# Side-chain replacements in a minibinder against an Acidobacteriota response regulator

The target was a response regulator from an Acidobacteriota bacterium, possibly a single domain of the protein. Its site combined a largely nonpolar helical surface with adjoining loops.

Target sequence: MGLRPSGCLLGRRRGSSVMERPTVLLVEDNRLLRWCVSCALNSGGCSVLAPETVEEALRLMPGQKFNVLVTDCRLTDGHDGFEILARIREQYPQISSILISAESDPQLTMRAQQAGFNVIIEKPCPVAEIVGAVHALAGVTP

Starting 85-residue minibinder: QIRLKNVYLFPNDDDDGKKEKFIFEFEDEGDDDSSSSSSKIKTATVYIPKDNKDFEKVVVKSLRKVLSPKQLKKFIKKLRKVLKQ

All structures and binding outcomes here were computed, not measured. Each variant was made from, and compared with, the best design so far, called the working design. Initially, the binder's first strand formed backbone hydrogen bonds with target C125 and V127, while its other strands and helices covered target L32, L33 and W35.

## 1. P11->Q

Binder P11, in the loop after the first strand, rested against target A102 and K123. The variant's predicted grip on the target loosened. No reliable bound arrangement emerged, perhaps because flexible glutamine could not hold the loop as proline did.

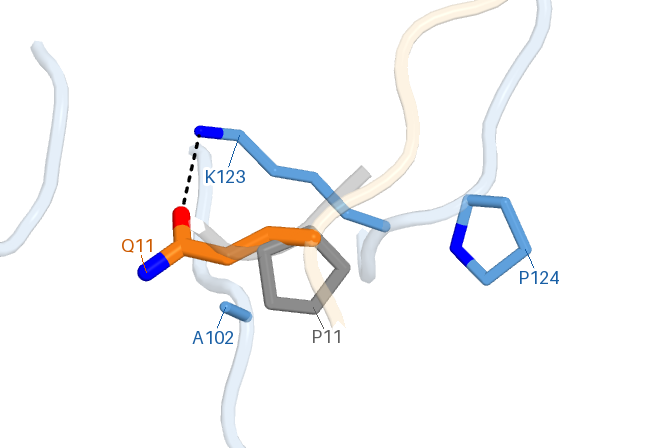
P11->Q near target A102, K123 and P124, with the old side chain gray, the new one orange and target residues blue. These views use one predicted model apiece and draw its polar contacts as dashes; some don't hold up in repeat predictions, and the text doesn't count them.

## 2. P11->T

Threonine replaced the same proline beside target A102 and K123. This variant was predicted to bind more loosely. Its placement was also uncertain, suggesting that a compact, branched side chain was no substitute for the ring.

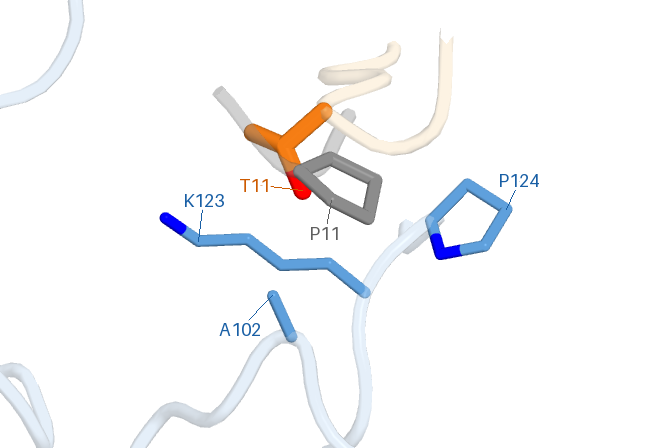
P11->T near target A102, K123 and P124.

## 3. V7->I + K77->R

Binder V7 contacted target C36 and V127 from the first strand; K77, in the second helix, had no lasting contact. With these replacements, the modelled hold was essentially unchanged. I7 kept valine's contacts and backbone hydrogen bond, consistent with their similar branched shapes, and R77 stayed off the interface.

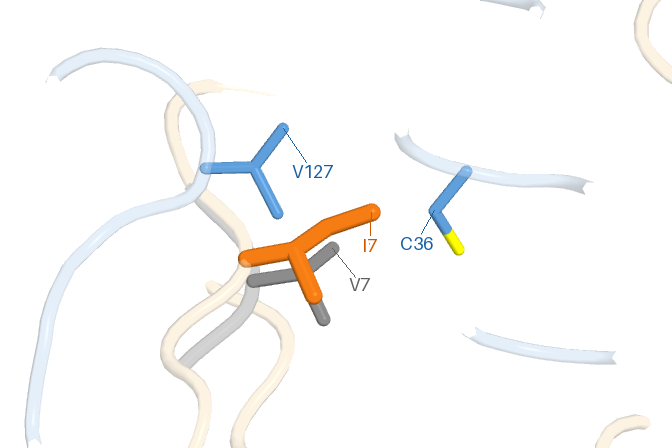
V7->I with target C36 and V127.

## 4. N6->K + V7->T + Y8->K

Along the binder's first strand, N6 grazed target P126, V127 and A128, V7 met C36 and V127, and Y8 lay against P126. The variant's predicted grip was far looser than before. It could not be placed dependably, possibly because polar and charged groups suited this nonpolar stretch poorly.

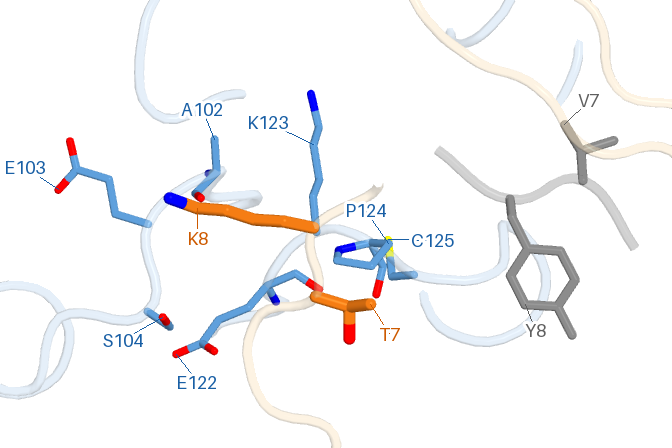
V7->T + Y8->K laid onto the earlier design's pose, with target A102, E103, S104 and E122 through C125.

## 5. L9->K + L79->I

Binder L9 nestled against target L33, C125 and V127, hydrogen-bonding to the C125 backbone; L79, in the second helix, touched target W35. Adopting both was predicted to cost binding. The bound geometry became uncertain. Burying lysine's charge was a plausible cause, although neither replacement was tested alone.

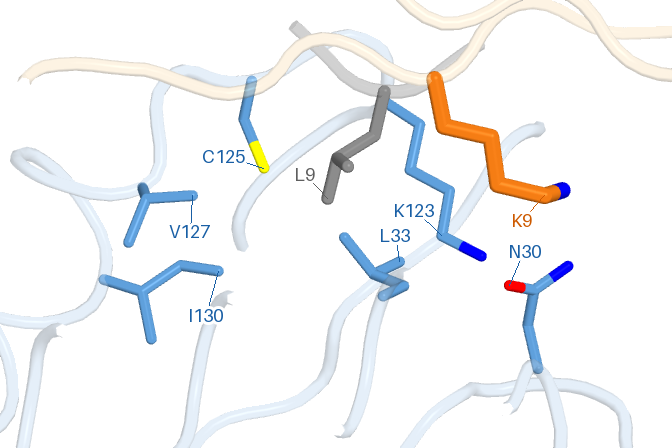
L9->K with target N30, L33, K123, C125, V127 and I130.

## 6. N52->T

Binder loop residue N52 only brushed target R31. For this binder, the replacement was predicted to hinder binding. The model settled on no clear complex, which so slight a contact did not explain.

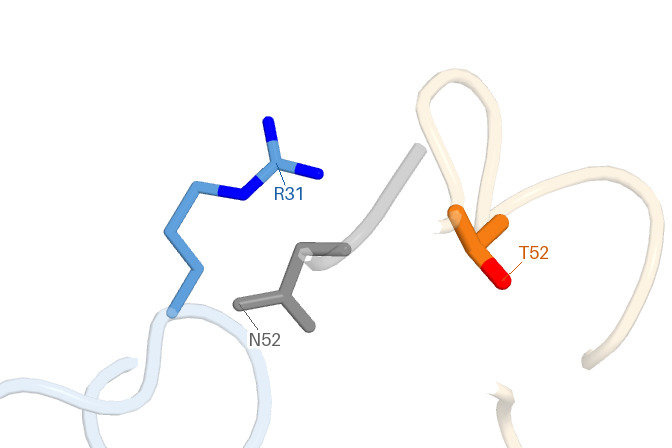
N52->T beside target R31.

## 7. F22->Y + F24->W

On the binder's second strand, F22 contacted target N30, L32 and L33, and F24 contacted L32. The variant's computed grip loosened. No trustworthy pose remained; the added hydroxyl, the larger ring or both may have fitted poorly against the leucines.

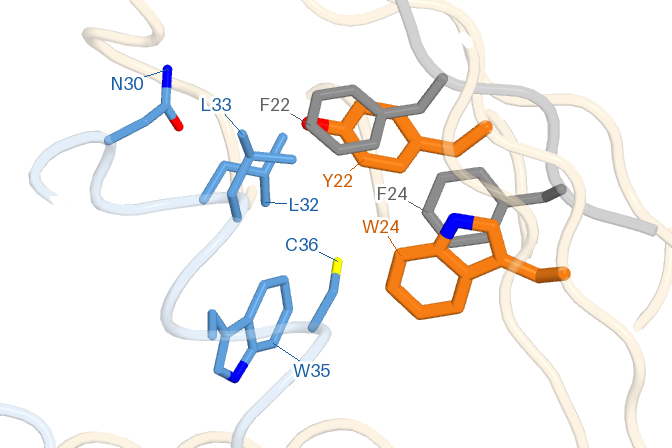
F22->Y + F24->W with target N30, L32, L33, W35 and C36.

## 8. V7->M + E20->V + L83->F

Binder V7 met target C36 and V127, second-strand E20 hydrogen-bonded to target N30, and L83 touched target W35 from the second helix. The variant was predicted to bind more loosely. Its position was unresolved. Losing the branched shape at 7, losing the hydrogen bond or adding bulk at 83 could each have contributed.

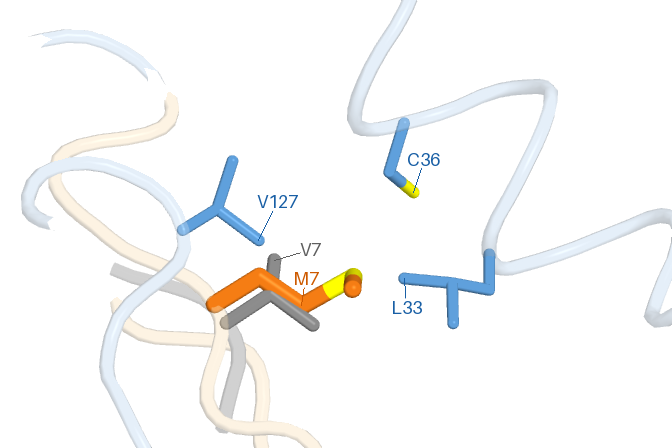
V7->M with target L33, C36 and V127.

## 9. V7->L + F22->W + L79->Y

Binder V7 lay against target C36 and V127, F22 against N30, L32 and L33, and L79 against W35. With all three replaced, the predicted hold loosened sharply. No convincing complex was obtained, perhaps because the larger side chains crowded the closely fitted strands.

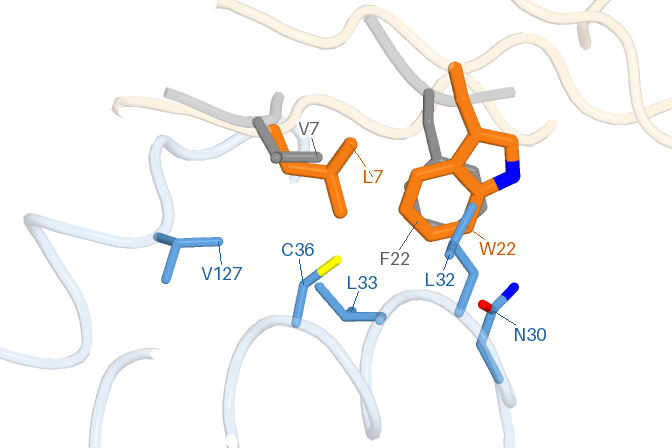
V7->L + F22->W with target N30, L32, L33, C36 and V127.

## 10. F75->I + L79->Y + V82->W

In the binder's second helix, F75 had no persistent contact, L79 touched target W35, and V82 touched W35 and C39. The variant's modelled grip was about as tight as before. Y79 and W82 kept those contacts, W82 also reached target S38, and I75 remained unengaged. This helix apparently had room for bulk, making the strand replacements likelier causes of the loss in variant 9.

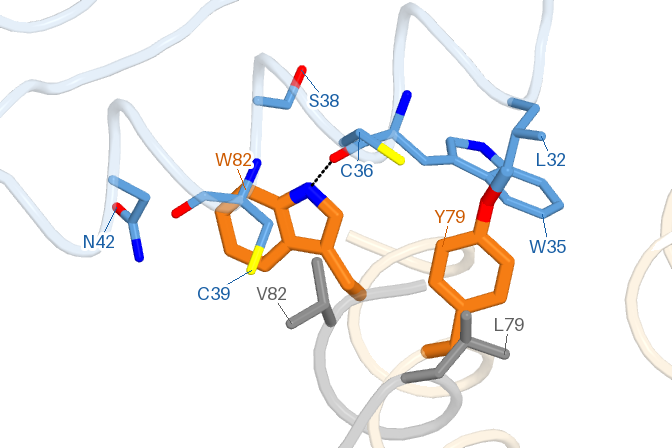
V82->W + L79->Y with target L32, W35, C36, S38, C39 and N42.

## 11. E20->S + V82->I + L83->V

Binder E20 hydrogen-bonded to target N30, while V82 and L83 shared target W35, with V82 also on C39. Adopting these replacements was predicted to leave binding much as it was. S20 retained the hydrogen bond despite less packing, and I82 and V83 preserved the nonpolar contacts, probably explaining the tolerance.

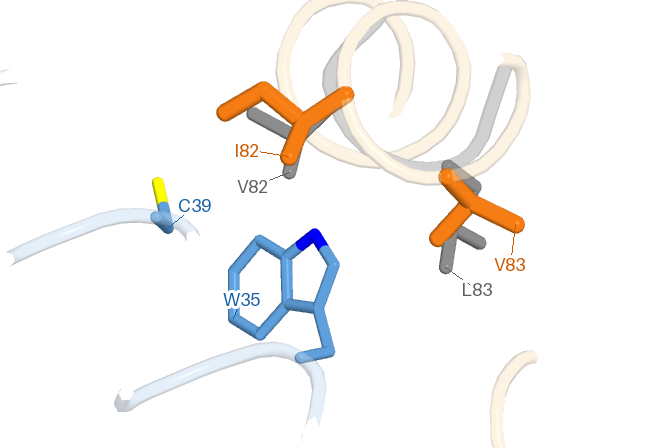
V82->I + L83->V with target W35 and C39.

## 12. Y8->R + N52->K

Binder Y8 lay against target P126, and N52 skimmed target R31. The pair was predicted to hinder binding. The binder's location became doubtful. Losing aromatic packing on proline or placing lysine near arginine might have been responsible.

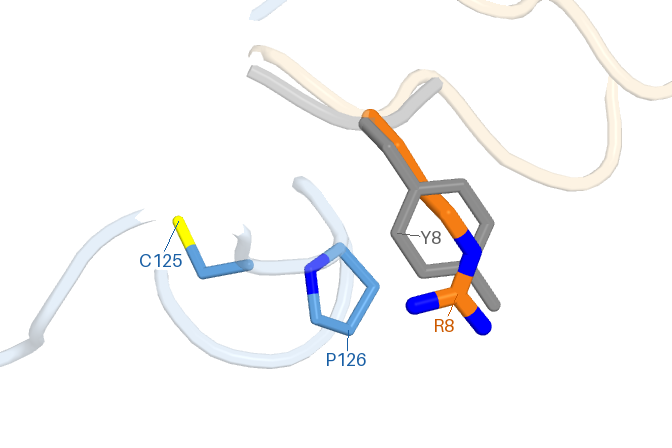
Y8->R with target C125 and P126.

## 13. L9->E + F22->Q + F55->M

Binder L9 and F22 flanked target L33, and F22 shared target L32 with F55 of the first helix. The variant's predicted grip loosened greatly. No credible pose was found, plausibly because charged and polar groups now faced the site's nonpolar center.

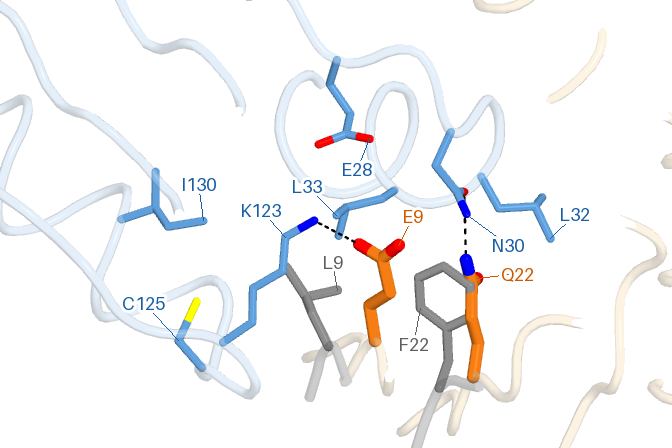
L9->E + F22->Q with target E28, N30, L32, L33, K123, C125 and I130.

## 14. D51->N + N52->S + V82->A

Binder loop residue D51 had no regular partner, N52 grazed target R31, and V82 contacted target W35 and C39. The variant was predicted to bind much like the working design, which was still the starting sequence. N51 brushed target T76, S52 had no stable contact, and A82 kept only W35. These peripheral contacts seemed adaptable.

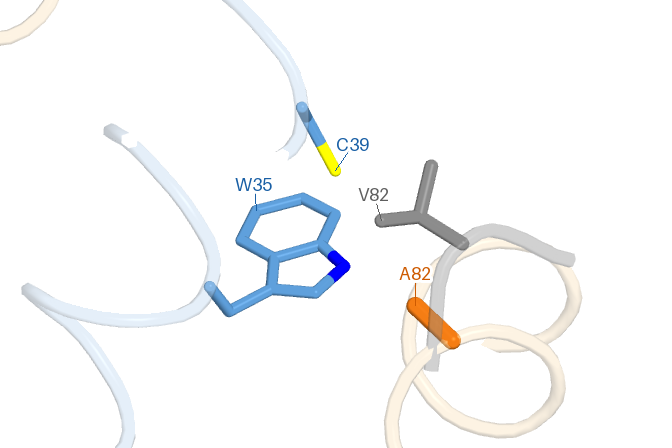
V82->A with target W35 and C39.

## 15. P49->K + F55->Y + L83->A

Binder loop residue P49 made no sustained contact, F55 rested on target L32, and L83 on target W35. With these replacements, the predicted hold tightened, and the variant became the working design. Y55 spanned target R31, L32 and W35, while A83 only grazed W35. K49 brushed target N30, against which binder K50 now packed. Tyrosine's broader coverage may have helped, although its share was not isolated.

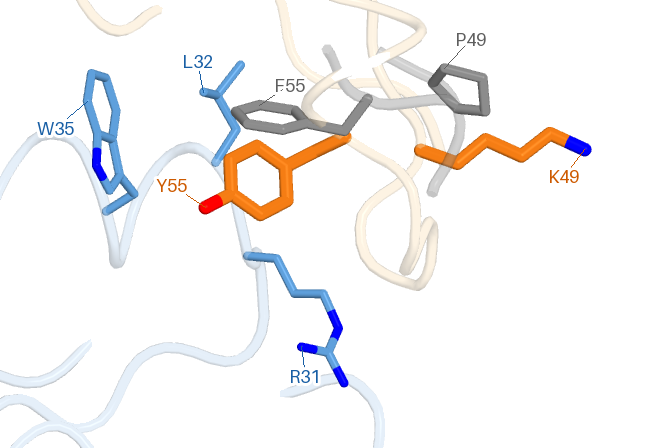
F55->Y + P49->K with target R31, L32 and W35.

## 16. Y55->A + Q85->S

Binder Y55 covered target R31, L32 and W35; terminal Q85 lightly touched target N42. The variant's computed grip was looser than before. A55 and binder F75 both lost W35, although binder E56 gained it and L79 reached target C39. S85 still grazed N42, so removal of the aromatic ring was the likelier cause.

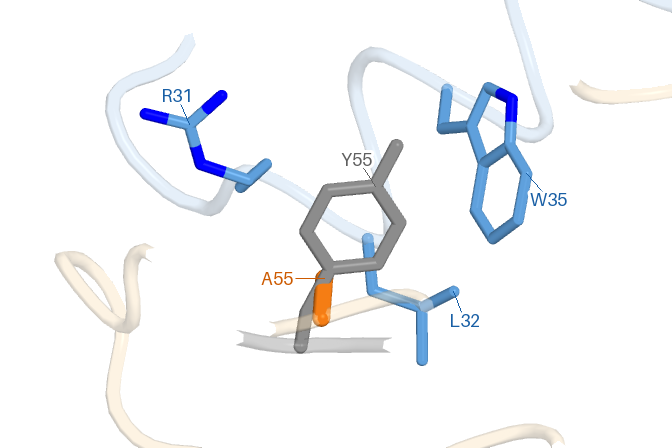
Y55->A with target R31, L32 and W35.

## 17. F10->D

Binder F10, on the first strand, packed against target P124. Adopting aspartate was predicted to cause a large loss of binding. D10 made no lasting contact, and neighboring L9 lost its backbone hydrogen bond to target C125 and its packing on C125 and V127. Binder L79 gained target C39. The phenyl ring evidently helped seat the strand.

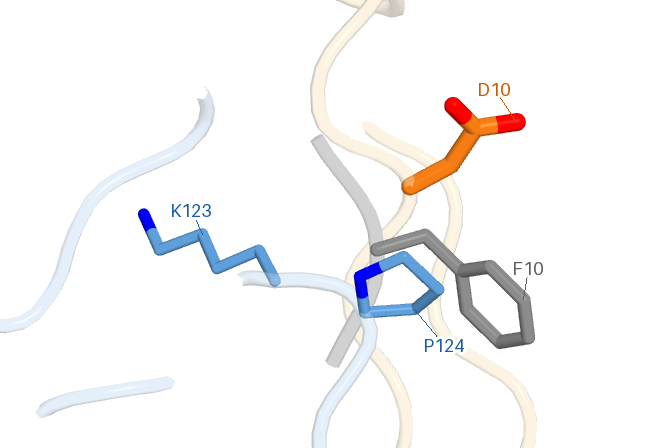
F10->D with target K123 and P124.

## 18. I48->S + V82->L

Binder I48, on the third strand, touched target L32, and V82 now touched only target C39. The pair was predicted to help binding and was carried forward. S48 kept L32 and formed a backbone hydrogen bond with target N30. L82 contacted target C39 and S43 and formed another with N42, while binder L79 gained C39. These gains apparently outweighed the loss of binder E20's hydrogen bond to N30, F24's contact with L32 and F75's with W35.

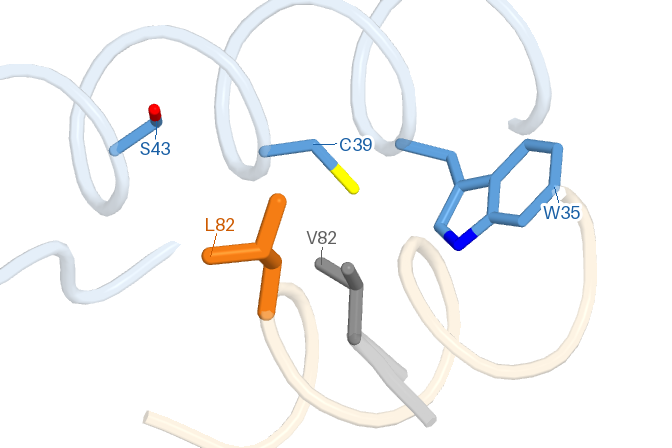
V82->L with target W35, C39 and S43.

## 19. L79->M

Binder L79 lay against target W35 and C39. The variant's predicted grip tightened, and the replacement was kept. M79 had the same partners, so the contacts alone did not explain the gain; flexible methionine may have fitted between them better.

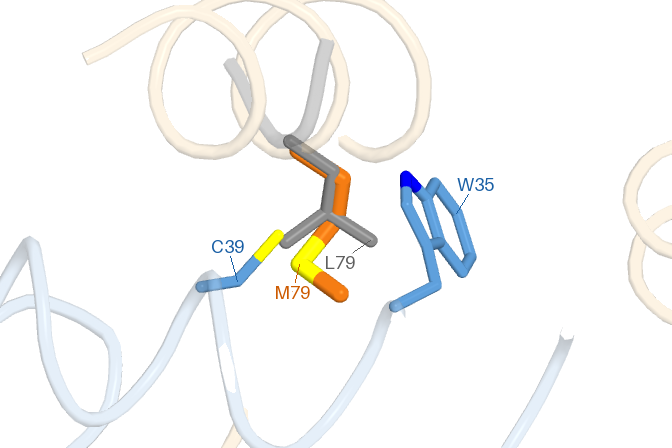
L79->M with target W35 and C39.

## The final design and the target's preferences

The best design combined I48->S + P49->K + F55->Y + L79->M + V82->L + L83->A. It had a confidently modelled interface and was predicted to bind far better than the starting design.

Final sequence: QIRLKNVYLFPNDDDDGKKEKFIFEFEDEGDDDSSSSSSKIKTATVYSKKDNKDYEKVVVKSLRKVLSPKQLKKFIKKMRKLAKQ

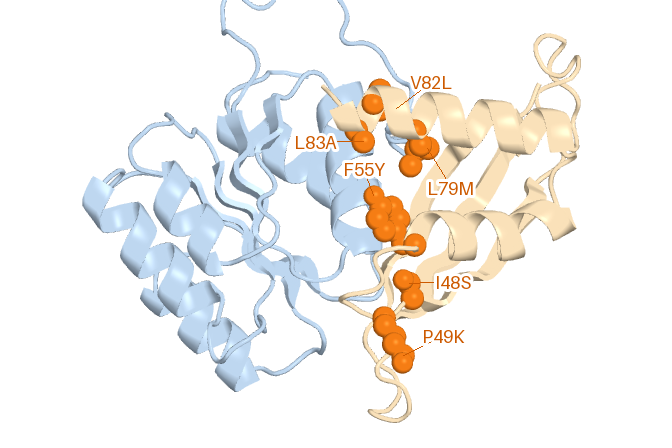
The whole final complex, with the target pale blue, the binder pale orange and side chains that differ from the start as orange spheres.

The predictions favored preserving the binder's first strand and its backbone pairing with target C125 and V127. That meant valine or isoleucine at 7, leucine at 9, aromatic rings at 8 and 10 against target P126 and P124, and proline at 11. The phenylalanines at 22 and 24, finally against target L32, L33 and C36, were also best retained, although they were only tested in combinations.

Predicted gains came from the binder's third strand, the following loop and the helices. Favored were tyrosine at 55 across target R31, L32 and W35, methionine at 79 against W35 and C39, and leucine at 82 reaching S43, with small residues acceptable at 48 and 83. Polar contacts lined the edge, where binder S48 bonded to target N30, and binder K50 and E20 formed salt bridges with target D29 and K123, respectively.

The predictions argued against charged replacements at binder positions 8 to 10, larger rings at 22 and 24, alanine at 55, and threonine at 52 despite that position's slight contact.